Side-chain requirements of a nanobody designed against a bacterial DUF7660 protein

The starting design was a nanobody of 125 residues, modelled against a bacterial DUF7660 domain-containing protein. It sat with CDR2 on a largely helical surface of the target and CDR3 on the neighbouring loops. All structures and binding outcomes described here were computed, and none came from experiment. Residues are numbered sequentially along each chain, without an antibody numbering scheme.

Target sequence: MSGSDDLDELLERVNDEQSFIAFIQALGADFALERTMNEPLSPYGLGALGWENGSVDAFLEAAGAWAIDSSRLVGADVSSANVWQRCASILLAGKFYE

Starting design: QVQLQESGGGLVQAGGSLRLSCAASGRITSSNPMGWYRQAPGKEREFVATIKRLGITHYADSVKGRFTISRDNAKNTVYLQMNSLKPEDTAVYYCAAGGPNLTKALMERGALDYWGQGTQVTVSS

Predicted complex (target, then binder):
């Protein structure tokens, strides 16, 4: 089972500490998998898994920025069922938020 | 397989507003980025606005502040609210959708898998 294919499904199921930990591990595995890929730039994906923030500081800055921005928004795309899922969403945003 | 159908185009006076809709059928969720692109006669197709996972939006500089992209996941529909329209906004507007891992740079280049047939927007002076 690839970690990158399951991130959306795992996020939907985050509802407690155990499922949140599993999500964090899958997010880290997703980054690690991208680092092993050699694909050149392509029109539909780089063989890359969509990471736009590749250092710890960039990742954390992006996650924090999205957390602030999204706290003012209400809607299906930003809604979370619980605090664990909210935290997982913030971390996921660290992958690609700018 | 995904099919995209645009609607809401038409003729409008400068300064006016239009709302475009793009209904998606097939396997599309909030994880799939969707966007609007436009092509004026004799010009290259250009990026207008995109929405991707977590509700994250991006806009071309030429439309920022005037256009708003939004998504209704229950109806599987993406909207483009166009305000303060200018004659320069005249174009065929296309809806597009792609895979969840598309980067901002690839979306701006229009590297999306699925495209609608387009809807004409004409802004008269």
């Amino acid at each position: 089972m690839s970690g990158s294919d399951d991130l959306d499904e795992l996020l939907e199921r985050v509802n407690d500490e155990q499922s949140f930990i599993a999500f964090i591990q899958a997010l880290g595995a997703d980054f690690a998998l991208e680092r092993t890929m050699n694909e050149p730039l392509s029109p539909y994906g780089l063989g890359a898994l969509g990471w736009e923030n590749g250092s710890v500081d960039a990742f954390l800055e992006a996650a924090g920025a999205w957390a602030i921005d999204s706290s003012r928004l209400v809607g299906a795309d930003v809604s979370s069922a619980n605090v664990w899922q909210r935290c997982a969403s913030i971390l996921l945003a660290g992958k690609f938020y700018e | 397989q995904v099919q995209l159908q645009e609607s809401g185009g038409g003729l409008v006076q400068a300064g006016g507003s239009l709302r475009l809709s793009c209904a998606a059928s097939g396997r599309i969720t909030s994880s799939n980025p969707m966007g609007w692109y436009r092509q004026a006669p004799g010009k290259e197709r250009e990026f207008v606005a995109t929405i991707k996972r977590l509700g994250i939006t991006h806009y071309a500089d030429s439309v920022k502040g005037r256009f708003t992209i939004s998504r209704d996941n229950a109806k599987n529909t993406v909207y483009l609210q166009m305000n303060s329209l200018k004659p320069e906004d005249t174009a065929v507007y296309y809806c597009a959708a792609g895979g969840p891992n598309l980067t901002k740079a690839l979306m701006e280049r229009g590297a999306l898998d699925y495209w609608g047939q387009g809807t004409q927007v004409t802004v008269s002076s």

In CDR2, L54 lay against the target's W66, S89, L92, A93 and F96, and I56 against its W66, F96 and Y97. Binder K52 and R53 also rested on F96, while forming salt bridges with target E52 and D8, respectively. In CDR3, N101 touched target L49, T103 touched E52, and K104 combined a backbone hydrogen bond to E52 with a salt bridge to target E98. Binder S31 and N73 made hydrogen bonds to target D8 and D77, respectively. Each later design made one substitution in the template, meaning the best design up to that point.

The first design carried L54I, which was predicted to impair binding. Leucine had fitted the mostly hydrophobic patch around target W66, L92 and F96, whereas the isoleucine design could not be placed reliably. The side chains are equal in size, so branching nearer the backbone may have spoiled the fit.

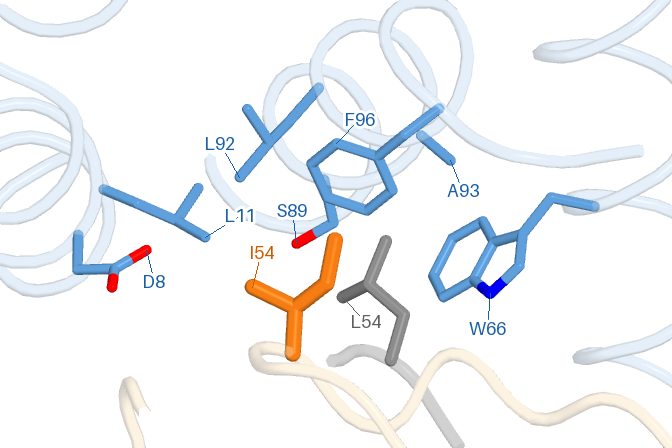
L54I is shown near target W66, L92 and F96, with the old side chain gray, the new one orange and the target's residues blue. Dashes in these pictures mark polar contacts in a single prediction; the description keeps to bonds found in a majority of the models.

With N101Y in CDR3, predicted affinity was lower. Asparagine had rested on target L49, and no dependable arrangement emerged with tyrosine. An aromatic ring can pack well against leucine, but there may have been too little room beside this loop.

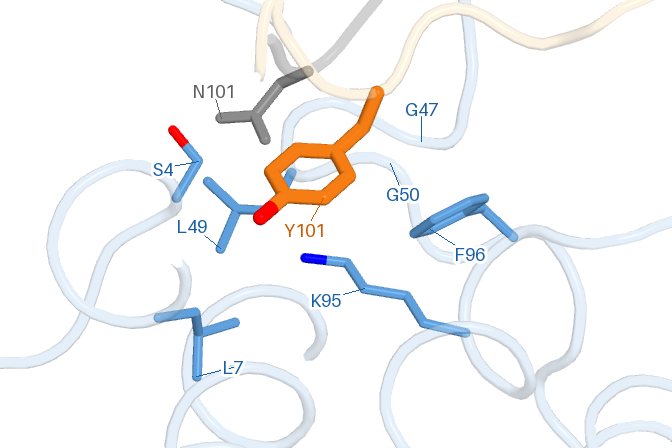
N101Y is shown with target S4, L49, G50 and K95.

R53K, in CDR2, was predicted to improve binding, and this design became the template. Like arginine, lysine paired with target D8 and lay against F96, while binder H58 gained a contact with target E98. A flexible hydrocarbon chain with a charged tip suits a site offering both a ring and a carboxylate, although the unchanged local contacts did not explain why lysine was preferred.

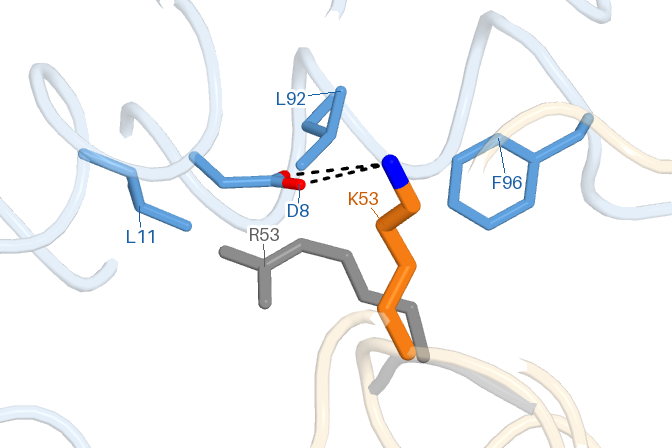
R53K is shown with target D8, L11, L92 and F96.

At the same position, K53H was predicted to impair binding severely. Lysine's contacts with target D8 and F96 gave way to an uncertain placement of the binder. Histidine is shorter than lysine or arginine and mostly uncharged at neutral pH, so it probably could not sustain the salt bridge that both had made.

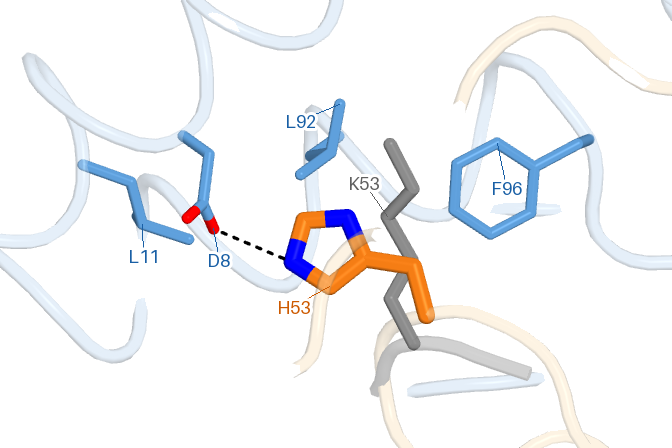
K53H is shown with target D8, L11, L92 and F96.

The next design introduced N101R, and its predicted affinity was far lower. In this template, the asparagine made a hydrogen bond to target S4 as well as touching L49. Arginine yielded no trustworthy complex, perhaps because so long a side chain could not reproduce a close polar contact.

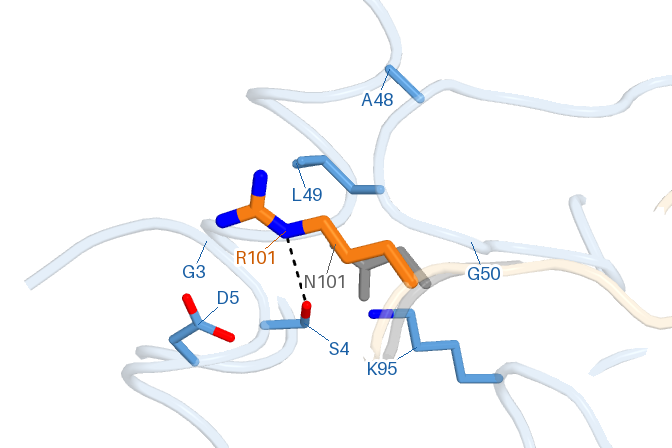
N101R is shown with target S4, D5, L49 and K95.

Predicted affinity was also much lower after K52Y in CDR2. Lysine had bridged to target E52 while lying on F96, but the tyrosine design had no well-defined position. Its ring might in principle have packed on F96, so the missing positive charge was a plausible cause, as was the added bulk.

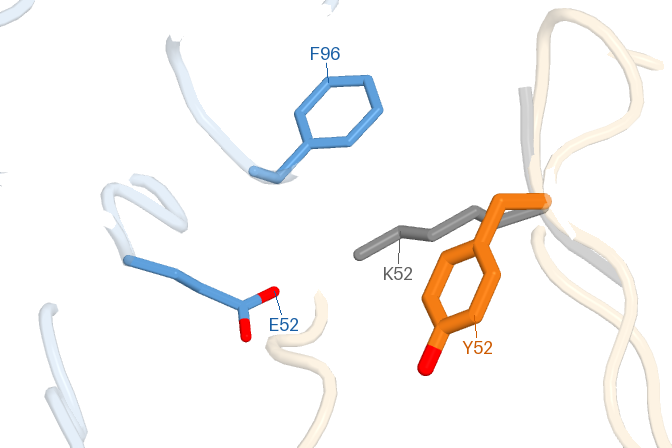
K52Y is shown near target E52 and F96, with the variant laid onto the earlier design's pose.

K104N, in CDR3, was predicted to impair binding greatly. Lysine had made a backbone hydrogen bond to target E52 and both packed against and charge-paired with E98. The new contacts could not be established, but a short, neutral asparagine would be unable to keep the salt bridge.

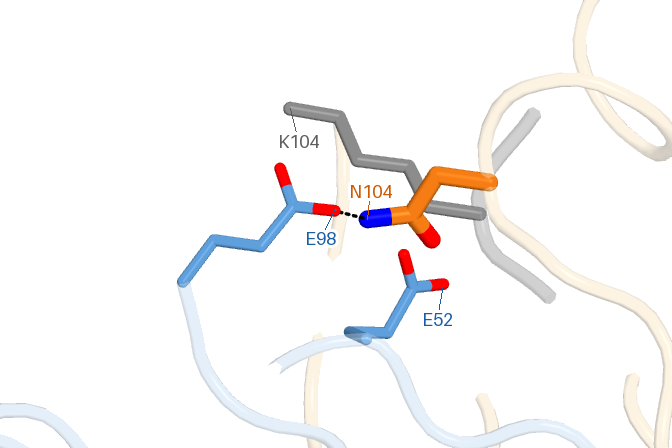
K104N is shown with target E52 and E98.

N101M gave a far lower predicted affinity. The asparagine's contacts with target S4 and L49 had no reliable counterpart in the new model. Methionine, arginine and tyrosine differ widely in chemistry but are all larger than asparagine, which suggested that this position favored a compact polar residue.

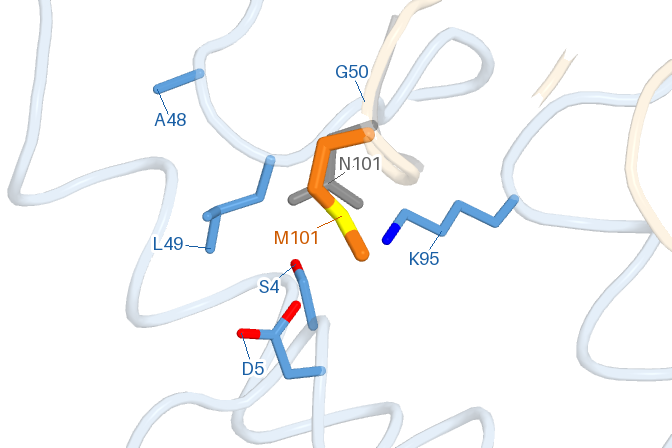
N101M is shown near target S4, L49 and K95, with the variant superimposed on the earlier design's pose.

With K52R, predicted affinity was higher, and the substitution joined R53K in the template. Arginine kept the salt bridge to target E52 and the packing on F96. Elsewhere, binder S31 came to rest against target D8 and binder A105 against target L46, while a backbone hydrogen bond from binder L54 to target W66 and the contact of binder H58 with target E98 were lost. Unlike tyrosine, arginine retains the charge, and its flat guanidinium group may have suited a carboxylate beside an aromatic ring, though the shifts elsewhere could also have contributed.

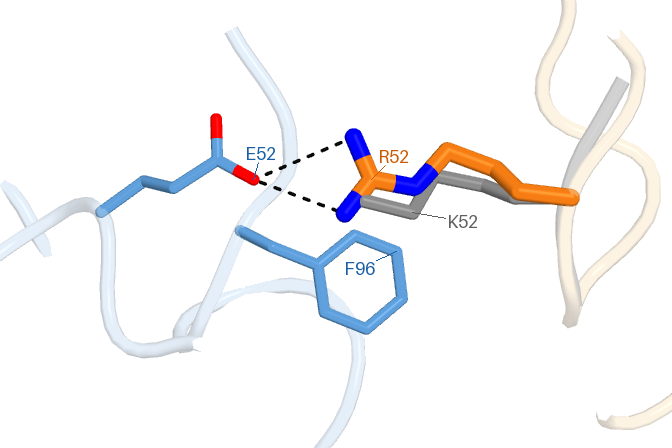
K52R is shown with target E52 and F96.

In CDR3, T103L was predicted to impair binding sharply. Threonine had nestled against target L46, G50 and E52, and with leucine the binder's placement became doubtful. Packing at a glycine brings a side chain close to the target's backbone, where the larger leucine may not have fitted.

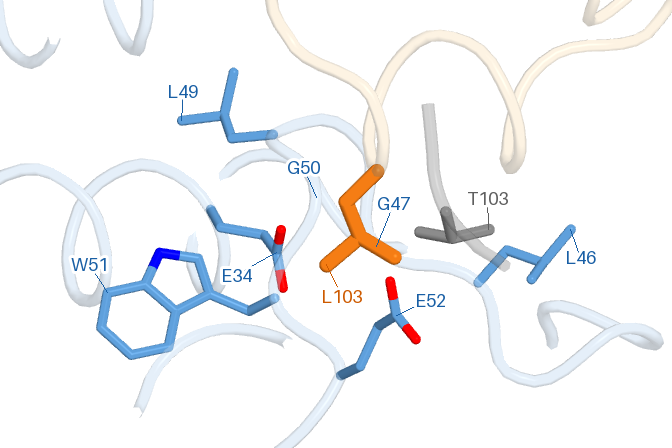
T103L is shown near target L46, G50 and E52, with the variant laid onto the earlier design's pose.

Further along that loop, L106S left predicted affinity about the same, and the template was retained. Leucine had touched target L46, whereas serine made no lasting contact with the target. That hydrophobic contact therefore appeared to contribute little.

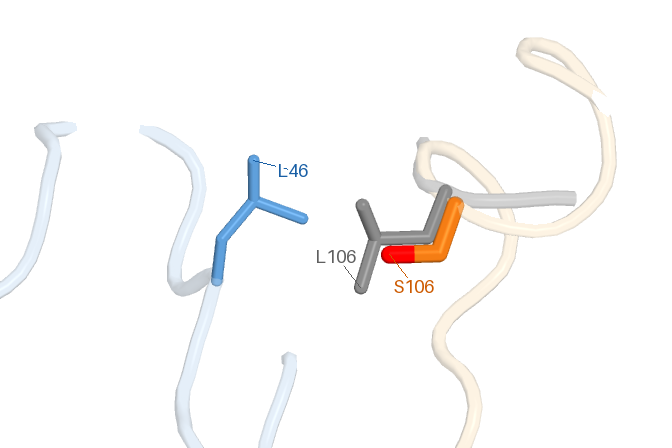
L106S is shown with target L46.

L102A, also in CDR3, was predicted neither to improve nor to impair binding appreciably, and was not carried forward. Leucine had only grazed target E52, and alanine had no consistent partner, although binder L54 gained packing against target S89. The larger side chain at position 102 seemed dispensable.

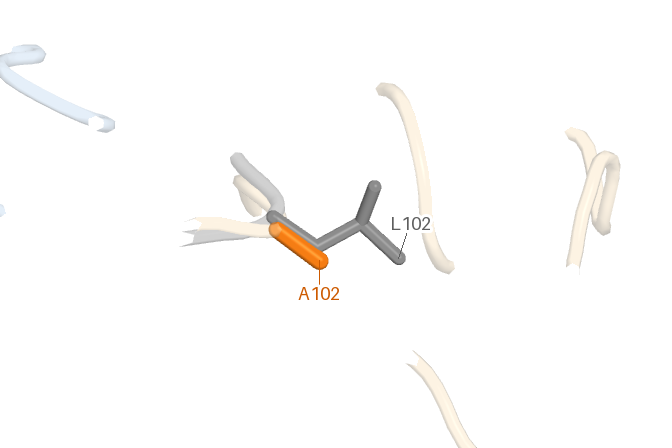
L102A is shown with no target residue near enough to be drawn.

For K104P, predicted affinity was far lower. No credible complex replaced the one in which lysine had engaged target E52 and E98. Proline, like asparagine, removes the charge, and it also lacks an amide hydrogen and constrains the loop, so it may have disturbed the backbone hydrogen bond as well.

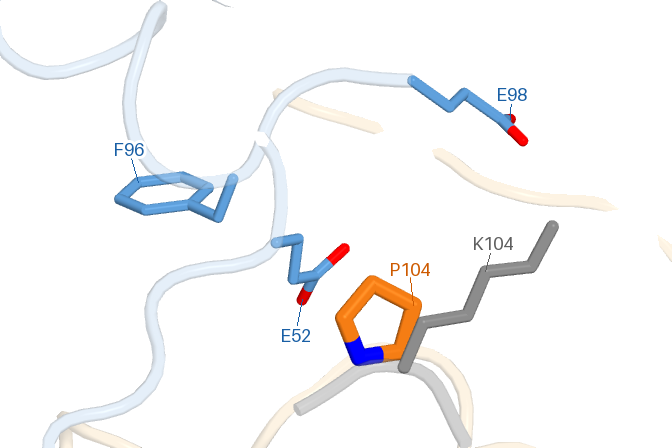
K104P is shown with target E52, F96 and E98.

The CDR3 substitution R109G was predicted to impair binding strongly. Arginine had lain against target Y44, while the glycine design could not be positioned with any certainty. Either the loss of that packing or greater flexibility in the loop could have been responsible, and the contacts did not distinguish between them.

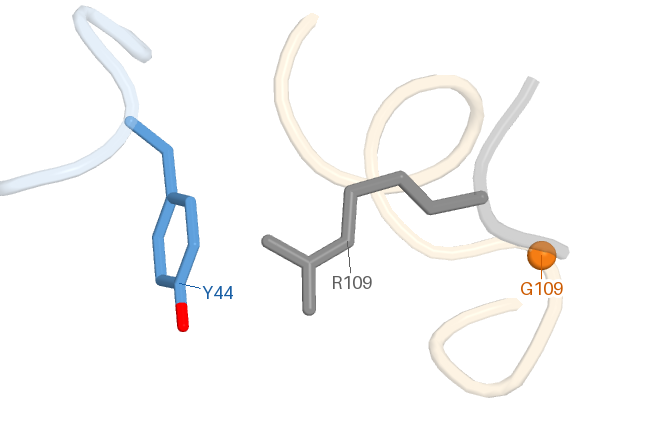
R109G is shown near target Y44, with the variant superimposed on the earlier design's pose.

Back in CDR2, I56V was predicted to improve binding and was added to the template. Valine stayed on target F96 and Y97 but gave up isoleucine's contact with W66. At the same time, binder L54 recovered its backbone hydrogen bond to W66 and its packing on target S89. Shortening the side chain by one carbon may have let the loop settle more closely while keeping its hydrophobic character.

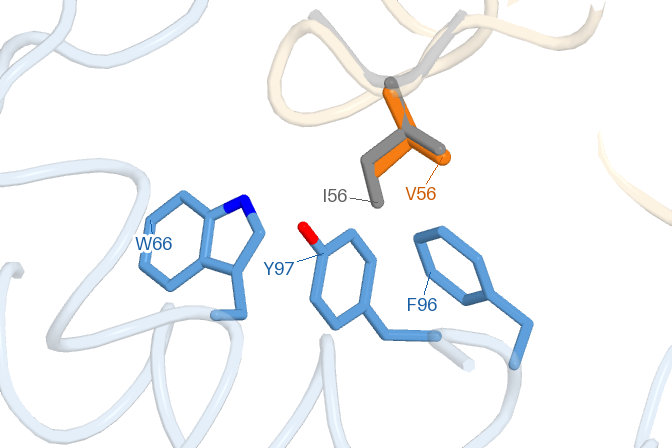
I56V is shown with target W66, F96 and Y97.

L106S was then made in this new template, where predicted affinity was essentially unchanged, and it was not adopted. Leucine's contact with target L46 again disappeared, and serine formed nothing stable in its place. The position thus appeared tolerant in both backgrounds.

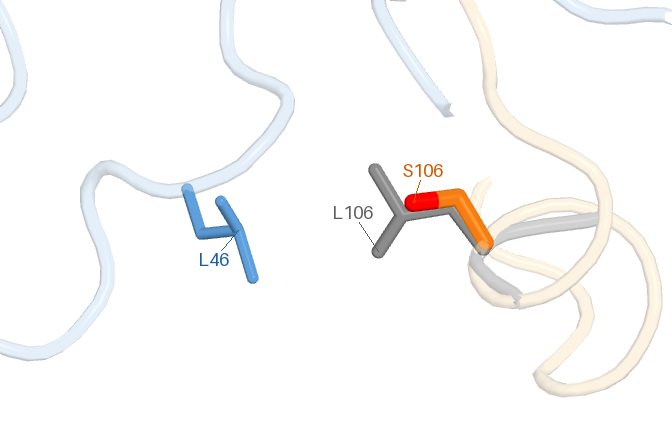
L106S is shown beside target L46.

The best design overall combined K52R, R53K and I56V. Its predicted affinity was far higher than that of the starting design, although its interface was modelled with only moderate confidence.

Final design: QVQLQESGGGLVQAGGSLRLSCAASGRITSSNPMGWYRQAPGKEREFVATIRKLGVTHYADSVKGRFTISRDNAKNTVYLQMNSLKPEDTAVYYCAAGGPNLTKALMERGALDYWGQGTQVTVSS

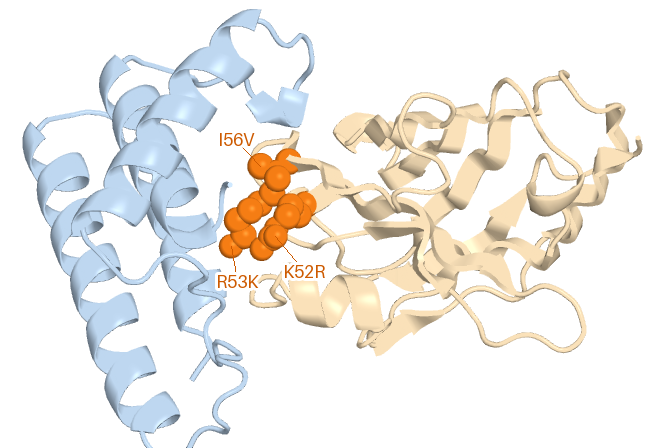
The whole final complex is shown with the target pale blue, the binder pale orange and the side chains changed by K52R, R53K and I56V as orange spheres.

Taken together, the predictions favored a binder that covered the hydrophobic surface around target F96 and met the surrounding acidic residues with positive charges. In CDR2, this meant arginine at position 52 for target E52, lysine at 53 for target D8, leucine at 54 for the patch around target W66 and L92, and the smaller valine at 56 for target F96 and Y97. In CDR3, they favored compact polar residues at 101 and 103, with asparagine against target S4 and L49 and threonine against target G50 and E52, followed by lysine at 104 for target E98. Binder R109 also appeared worth keeping, although it was not among the final contacts. Binder S31 at target D8, and framework R71 and N73 at target D77, completed the modelled interface but were never varied.

The predictions argued against removing the charge at binder positions 52, 53 or 104, enlarging 101 or 103, or placing isoleucine at 54 or glycine at 109, whereas 102 and 106 tolerated smaller side chains. Every predicted gain came from a conservative substitution in CDR2 that kept the side chain's chemistry and adjusted its length or shape.